The target was human UPF0696 protein C11orf68.

Target sequence: EDGFTAEHLAAEAMAADMDPWLVFDARTTPATELDAWLAKYPPSQVTRYGDPGSPNSEPVGWIAVYGQGYSPNSGDVQGLQAAWEALQTSGRPITPGTLRQLAITHHVLSGKWLMHLAPGFKLDHAWAGIARAVVEGQLQVAKVSPRAKEGGRQVICVYTDDFTDRLGVLEADSAIRAAGIKCLLTYKPDVYTYLGIYRANRWHLCPTLYESRFQLGGSARGSRVLDRANNVELT

Starting minibinder sequence (82 residues): SETIEVTVTEETSPEEVAEEIVKALEEGAEKVRLTAEGREAVERAFEAILEVAKRLGRKVTITFRIRYEDGKVKVTITISLE

Predicted complex (target, then binder):
């Protein structure tokens, strides 16, 4: 068996969520301090557990930037999880529409664009661009994983407040591209994360709603977005 | 080359517009261009496009542009078959 099951991934995510976060909060911190903060805590050097020589001496679960308009609201996650358990035993079909309706009913509407980058200058540069976009108001909230002991790619998550608002999700993609990001992006609603539904799941659900690929020229958007559920490509 | 123009409002039936678009494409239109102003109309335009994709039963590529003028969102969406 491999060492990466859905249960293992969920446990690692919970541990990171429970450890301290390094946060730049634009609601309480002047924007002029951002560049110094980014220089002090580049994600390629902030270690998950506070390794010697790193800028952090204690564990860091996530590095985050909160925009001026950030309003934390994860919705009724407990009610969502209870309804999900009931649905699984009901005999009713479980479809993407089912998940969408559960998310709406329980107000668990956030989602995120994800990008995966190797540690180093490219990651730190991308994060800095995203962080500036958040502080400047083009994006609302972003986080990046710290460097893991074993190495490997790190993830930047750029949140939107409502995955059912297609225009809002596409606006966030455009803002990411305007920050100079050219790598592949995938978009996942938080409802799938809270329910522990990953790519390999018994219901054959696809947690990735959109894929965004950089596209030079043509549209003002700078990207080509595939809506995976409806097989529509937006450029 | 023929481009069919459709204006979408918040009162527009996405299903009816989708029927018109599919018919136009099947009759040989090269492109269909939808315009929508305001977030509600934009949602209806996207609903119509998704219905077109469902009825065609194949991957559909659209080009869209978002503009903000005087506090209003304006979207132009172009559908073409490859």
């Amino acid at each position: 068996e491999d060492g990466f099951t859905a249960e293992h991934l969920a446990a690692e995510a919970m541990a990171a969520d429970m450890d301290p976060w390094l946060v730049f909060d634009a609601r309480t911190t002047p924007a002029t301090e951002l560049d110094a903060w980014l220089a002090k805590y580049p994600p390629s050097q902030v270690t998950r557990y506070g390794d010697p020589g790193s800028p952090n001496s204690e564990p860091v679960g996530w590095i985050a930037v909160y925009g001026q308009g950030y309003s934390p609201n994860s919705g009724d996650v407990q009610g969502l999880q209870a309804a999900w358990e009931a649905l699984q035993t009901s005999g009713r079909p479980i479809t993407p529409g089912t998940l969408r309706q559960l998310a709406i009913t329980h107000h668990v509407l956030s989602g995120k664009w994800l990008m995966h980058l190797a540690p180093g200058f490219k990651l730190d540069h991308a994060w800095a661009g995203i962080a500036r976009a958040v502080v400047e108001g083009q994006l609302q909230v972003a986080k990046v994983s710290p460097r893991a002991k074993e190495g490997g790619r790190q993830v930047i998550c750029v949140y939107t407040d409502d995955f059912t608002d297609r225009l809002g999700v596409l606006e966030a993609d455009s803002a990411i591209r305007a920050a100079g990001i050219k790598c592949l992006l995938t978009y996942k609603p938080d409802v799938y994360t809270y329910l522990g539904i990953y790519r390999a799941n018994r219901w054959h659900l696809c947690p990735t709603l959109y894929e965004s690929r950089f596209q030079l020229g043509g549209s003002a958007r700078g990207s080509r977005v595939l809506d995976r559920a409806n097989n529509v490509e937006l450029t | 080359s023929e481009t069919i123009e459709v204006t979408v409002t918040e009162e527009t039936s996405p299903e009816e517009v989708a029927e018109e678009i599919v018919k136009a494409l099947e009759e040989g239109a090269e492109k269909v261009r939808l315009t929508a102003e305001g977030r509600e109309a934009v949602e209806r335009a996207f609903e119509a496009i998704l219905e077109v994709a469902k009825r065609l039963g194949r991957k559909v590529t659209i080009t869209f542009r978002i503009r903000y003028e005087d506090g209003k969102v304006k979207v132009t969406i172009t559908i073409s078959l490859e």

All structures and effects on binding described here were predicted by computation, and none was measured.

## Mutant 1: K59N

K59N replaced a loop lysine in the starting binder, which could not be placed reliably on the target. After this mutation, the binder showed a probable loss in predicted affinity, and the starting design remained the running best. The mutant could not be placed either, so no contact explained the result.

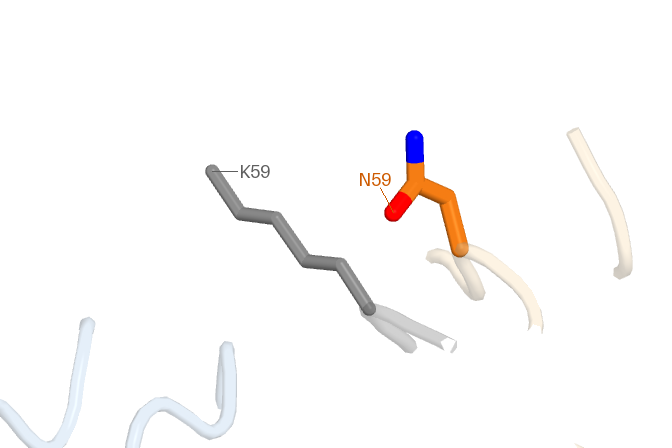
K59N, with the old binder laid onto the new pose, the old side chain gray and the new one orange; target residues, blue in the close-ups, are too distant to appear here. Dashes in these pictures mark polar contacts in a single prediction; some don't hold up in repeat predictions, and the text doesn't count them.

## Mutant 2: V60I and I77Y

V60I in strand 3 and I77Y in strand 4 enlarged two binder residues with no assignable contacts. With both in place, the binder was predicted to bind more tightly and became the running best. It now had a defined pose, in which the Ile60 backbone hydrogen-bonded to that of target Glu233, as in strand pairing. Binder Tyr77 made no consistent contact, and the contributions of the two mutations could not be separated.

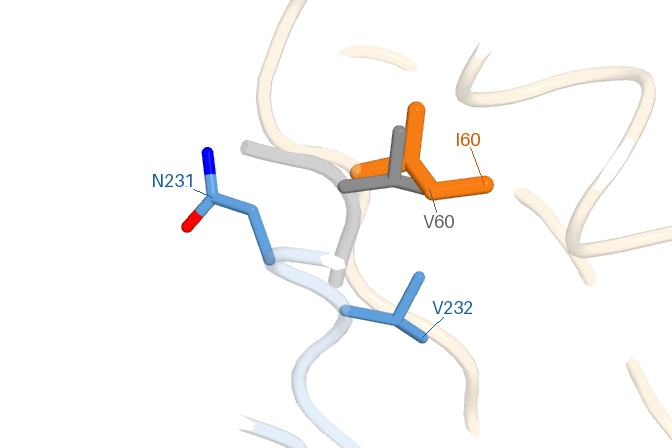
V60I beside target Asn231 and Val232.

## Mutant 3: E37Y, R58Y and F64I

E37Y, R58Y and F64I were introduced together. In the binder, Glu37 (strand 2) had no stable contact, Arg58 (loop) grazed target Asn231, and Phe64 (strand 3) lay against target Leu170, Arg221 and Leu234 while pairing its backbone with Thr235. This form was predicted to grip the target far less tightly and was discarded. No reliable pose remained, and this mutant alone could not show which mutation was responsible.

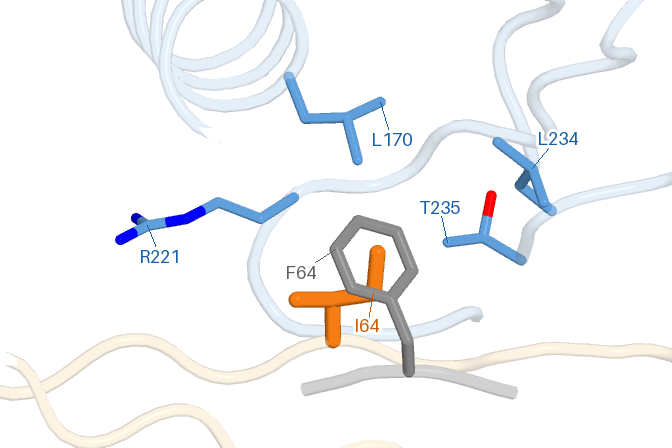
F64I with target Leu170, Arg221, Leu234 and Thr235.

## Mutant 4: K59R

K59R altered binder Lys59, which touched target Asn231 and formed a salt bridge with Glu233. In terms of predicted binding, it was neither a gain nor a loss, and lysine was retained. Arg59 gave up the salt bridge but hydrogen-bonded to target Asn231. Binder Glu47 gained a salt bridge with target Arg166, while binder Arg65 lost its hydrogen bond to the target Thr235 backbone. These exchanges may have cancelled out.

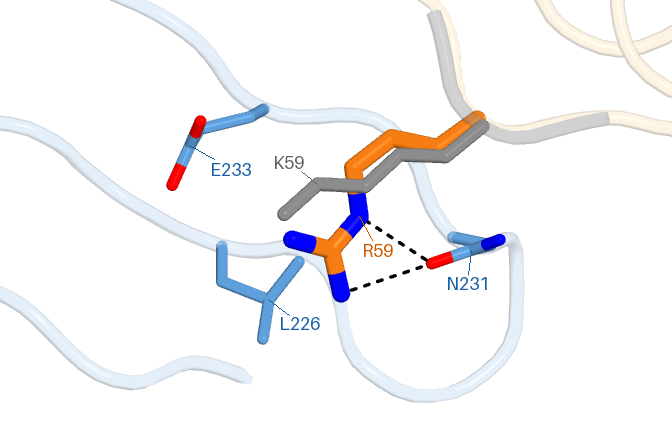
K59R with target Leu226, Asn231 and Glu233.

## Mutant 5: L50I

L50I moved the side-chain branch of a binder helix 2 residue that rested on target Asn230. For this variant, computed binding improved, making it the running best. Ile50 kept that contact, and binder Phe46 and Ile49 both reached target Val232, although binder Arg65 lost its bond to target Thr235. The altered shape may have seated the helix more snugly against a hydrophobic part of the target strand.

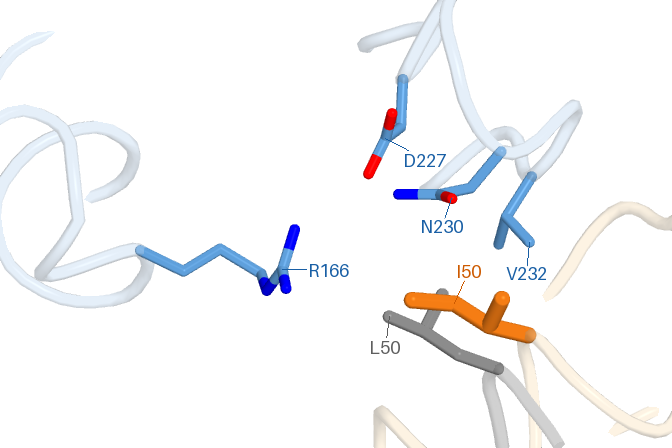
L50I among target Arg166, Asp227, Asn230 and Val232.

## Mutant 6: K59A

K59A truncated the binder lysine that contacted target Asn231 and paired with the charge of Glu233. Predicted affinity probably fell relative to the running best, and the mutation was dropped. Ala59 still touched target Asn231, and binder Arg65 regained its bond to target Thr235, but the salt bridge was gone. Unlike arginine, alanine offered no polar group in exchange, which may account for the difference.

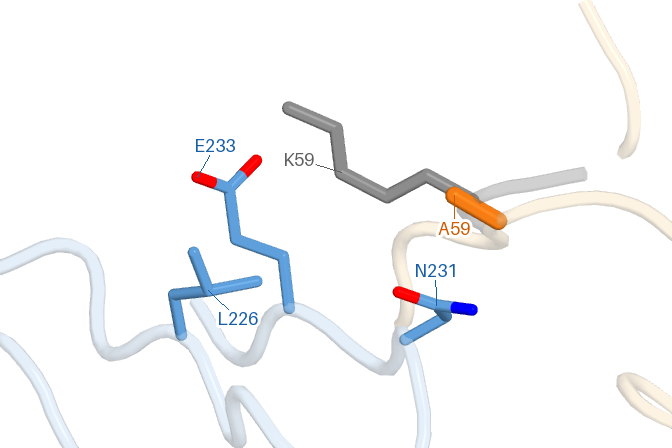
K59A near target Leu226, Asn231 and Glu233.

## Mutant 7: K59R and I66K

K59R was combined with I66K in strand 3. Binder Lys59 had engaged target Asn231 and Glu233, and binder Ile66 had leaned on target Leu167. Once both mutations were made, the binder was modelled to bind more tightly and became the running best.

Arg59 touched target Leu226 and hydrogen-bonded to Asn231, while Lys66 formed a salt bridge with Glu171 on the target helix. Because K59R alone had been neutral, this new charge pair was the likelier cause, although I66K was not tested separately.

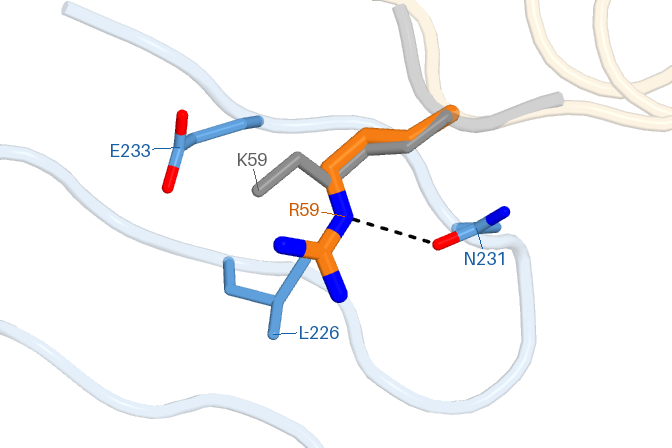
K59R alongside target Leu226, Asn231 and Glu233.

## Mutant 8: F46W, I62V and F64I

F46W, I62V and F64I changed three hydrophobic binder residues around target Leu234. Phe46 also touched target Arg166 and Val232, Ile62 touched target Val232, and Phe64 touched target Leu170. In terms of predicted binding, the combination was a slight step backward and was not kept.

Trp46 and Val62 preserved their predecessors' contacts, but Ile64 moved to target Leu167 and lost the backbone bond with Thr235. Despite some new contacts along strand 3, binder Arg39 parted from target Asp165 and Leu167, and binder Ile49 from target Val232. The fit may have been marginally poorer, with no single mutation clearly at fault.

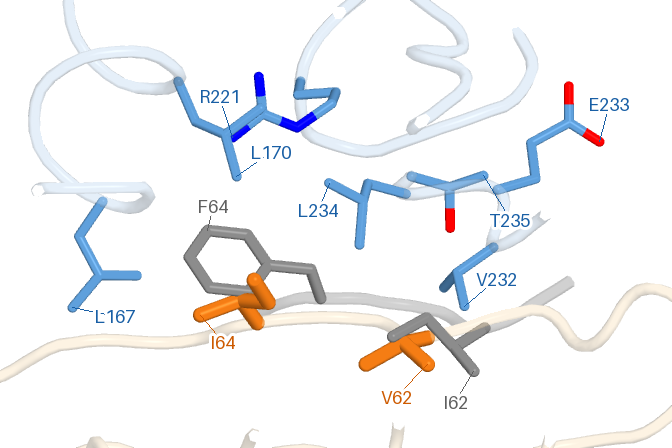
I62V and F64I with target residues including Leu167, Leu170, Val232, Leu234 and Thr235.

## Mutant 9: F64I

F64I alone removed the binder ring that lay on target Leu170 and Leu234. For this variant, predicted binding persisted essentially unchanged, and Phe64 stayed. Ile64 lost that packing but kept its backbone pairing with target Thr235 and added a backbone hydrogen bond to Arg221. Binder Arg39 switched from target Asp165 and Leu167 to Asp162 and Thr164. Such rearrangements may have compensated for the missing ring.

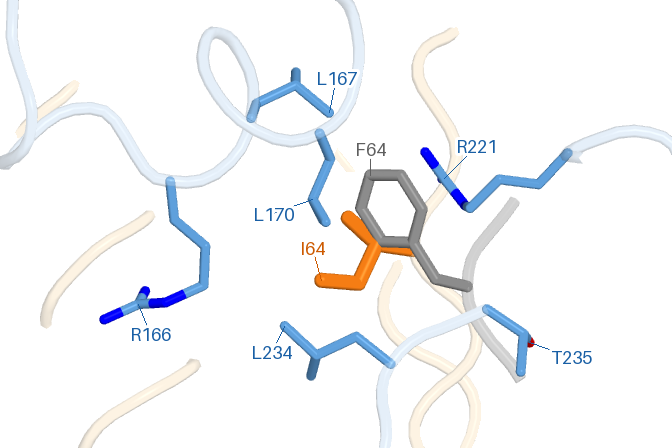
F64I amid target Arg166, Leu167, Leu170, Arg221, Leu234 and Thr235.

## Mutant 10: Y68T

Y68T shortened a binder strand 3 residue that only brushed target Glu171. The Y68T form was expected to grip the target about as tightly and was not carried forward. Thr68 had no persistent contact, and some packing on target Leu167 and Glu171 disappeared. The salt bridge from binder Lys66 survived, consistent with a peripheral role for position 68.

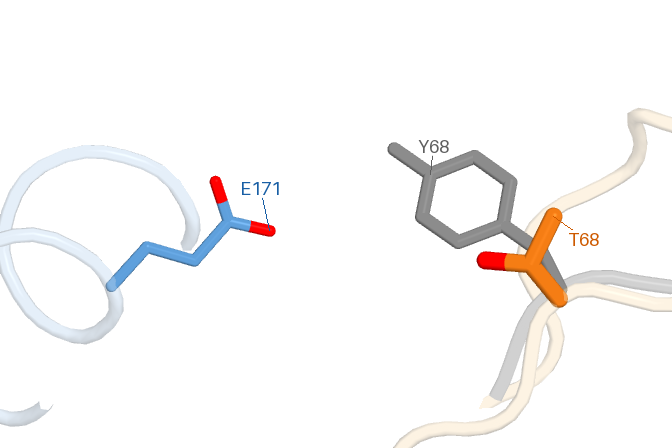
Y68T near target Glu171.

## Mutant 11: R59M and I62F

R59M and I62F changed two binder residues facing the target strands. Arg59 had contacted target Leu226 and Asn231, and Ile62 had contacted target Val232 and Leu234. After these mutations, the binder showed a predicted gain in affinity and became the running best.

Met59 lost the hydrogen bond but lay along target Leu226, Asn231, Val232 and Glu233. Phe62 kept the backbone pairing with target Glu233 and Thr235 and extended its packing to Glu233. Helix 2 contacts also changed: binder Glu47 paired with target Arg166, binder Ala53 met target Asn231, and binder Phe46 moved to target Leu167. Broader coverage of the target strand plausibly helped, but this mutant did not separate the two mutations.

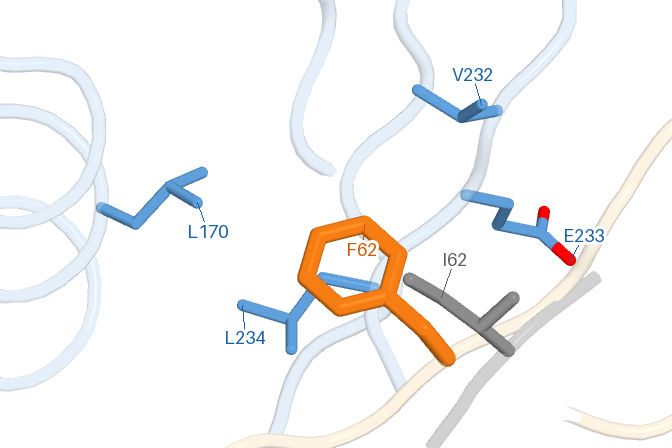
I62F with target Leu170, Val232, Glu233 and Leu234.

## Mutant 12: M59R

M59R restored arginine where binder Met59 had touched target Leu226 and Asn231 through Glu233. With this change, the binder was predicted to bind more tightly still and became the running best. Arg59 recovered its hydrogen bond to target Asn231, and binder Phe46 returned to target Val232. These gains apparently outweighed any repulsion from nearby target Arg228. As this design differed from mutant 7 only by I62F, the preceding gain probably came from Phe62.

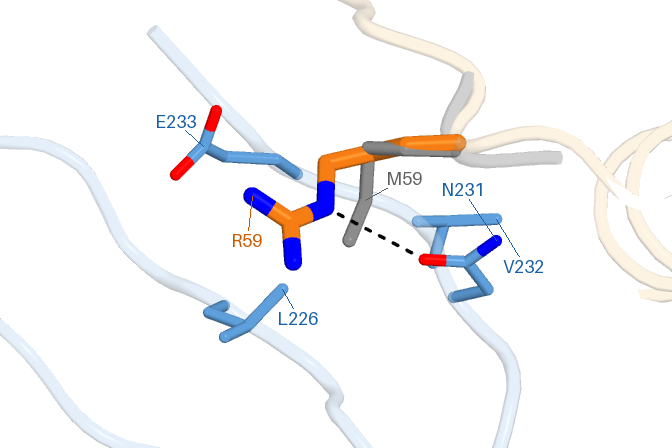
M59R beside target Leu226, Asn231, Val232 and Glu233.

## Mutant 13: F62V

F62V shrank the binder side chain that now spanned target Leu170, Val232, Glu233 and Leu234. In terms of computed binding, it was about level with the running best, which kept Phe62. Val62 lay against only target Leu234 but maintained the backbone pairing. Helix 2 traded contacts, with binder Phe46 moving from target Val232 to Leu234, which may have compensated. The contacts did not explain why valine matched phenylalanine when isoleucine apparently had not.

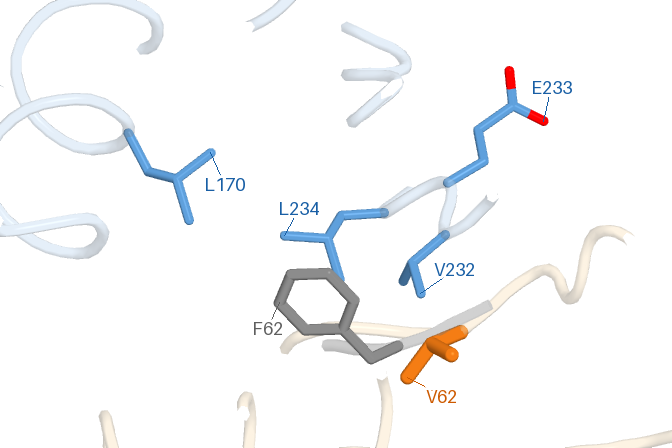
F62V facing target Leu170, Val232, Glu233 and Leu234.

## Mutant 14: R59K

R59K conserved the charge of binder Arg59, which touched target Leu226 and Glu233 and hydrogen-bonded to Asn231. For this variant, predicted binding deteriorated sharply, and arginine was retained. The pose shifted, leaving Lys59 in a salt bridge with target Glu233 but close to the positive charge of Arg224. Binder Phe46, Glu47 and Ala53 lost their respective contacts with target Val232, Arg166 and Asn231. Since lysine and arginine had been equivalent in mutant 4, the preference probably depended on the mutations accumulated since.

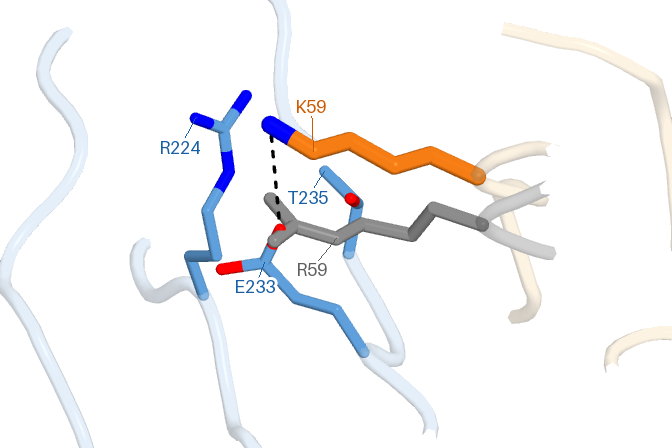
R59K with target Arg224, Glu233 and Thr235, the old binder laid onto the new pose.

## Mutant 15: R39H

R39H replaced a binder helix 2 arginine that formed a salt bridge with target Asp165. Afterward, the binder showed approximate parity in predicted affinity, and the running best was unchanged. His39 made no lasting contact, suggesting that the bridge had contributed little, as is common for charge pairs exposed to water.

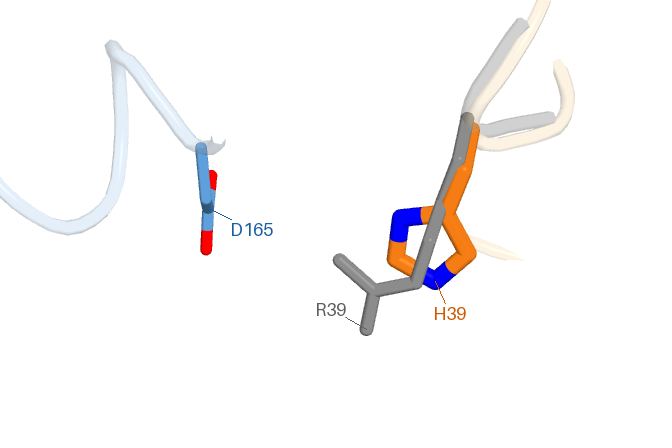
R39H near target Asp165.

## Mutant 16: F46W and R65E

F46W enlarged the binder ring resting on target Arg166 and Val232, and R65E reversed a strand 3 charge that had no stable target partner. With both mutations, the binder was predicted to bind much as before, and neither was kept. Trp46 touched target Arg166 and Leu170, binder Ile50 took over target Val232, and binder Glu43 hydrogen-bonded to the target Arg166 backbone. Lost packing on target Glu171, Asn231 and Glu233 may have offset these gains.

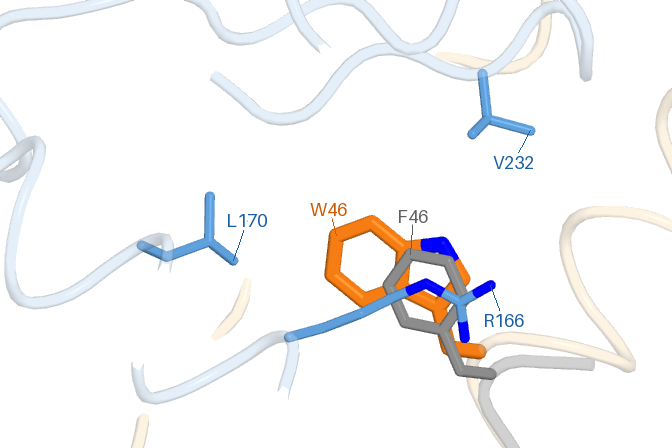
F46W with target Arg166, Leu170 and Val232.

## Mutant 17: R58Y

R58Y changed a binder loop residue that made a backbone hydrogen bond to target Asn231. The R58Y form was predicted to grip far less tightly and was rejected. It could no longer be positioned reliably, which suggested that R58Y had also harmed mutant 3. A backbone contact did not explain such dependence on the side chain, although tyrosine may have disturbed the loop.

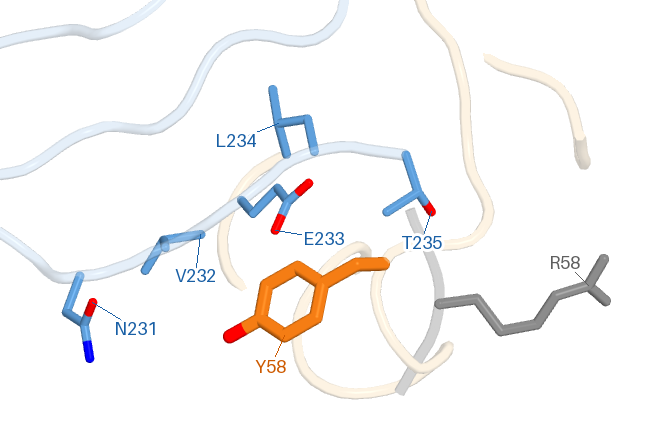
R58Y with target Asn231 through Thr235, the old binder laid onto the new pose.

## Final design

Mutant 12 was the best design overall and was predicted to bind far better than the start, with a confidently modelled interface. It carried L50I, K59R, V60I, I62F, I66K and I77Y.

Final sequence: SETIEVTVTEETSPEEVAEEIVKALEEGAEKVRLTAEGREAVERAFEAIIEVAKRLGRRITFTFRKRYEDGKVKVTYTISLE

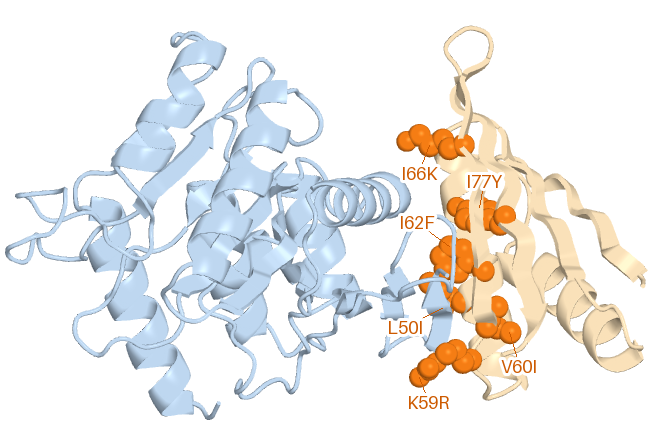
The final complex, with the target pale blue, the binder pale orange and side chains that differ from the start as orange spheres.

## What the predictions favored

The predictions favored a binder strand paired with the target backbone, through binder positions 60 and 62 and target Asn231, Glu233 and Thr235. Around this pairing, hydrophobic binder residues Val42, Phe46, Phe62, Phe64, Val75 and Tyr77 covered a patch formed by target Leu167, Leu170, Val232 and Leu234. Isoleucine was preferred to leucine at binder position 50. Trp46, Val62 and Ile64 were tolerated in separate binders but were slightly unfavorable together.

Among polar binder residues, the predictions favored Arg59, hydrogen-bonded to target Asn231, and probably Lys66, opposite target Glu171. Binder Glu43 and Glu47 complemented target Arg166 but were never mutated, while binder positions 39, 65 and 68 accepted the replacements tried. The clearest changes to avoid were tyrosine at binder position 58 and, in the final interface, lysine at 59. Alanine and asparagine at 59 were probably unfavorable as well.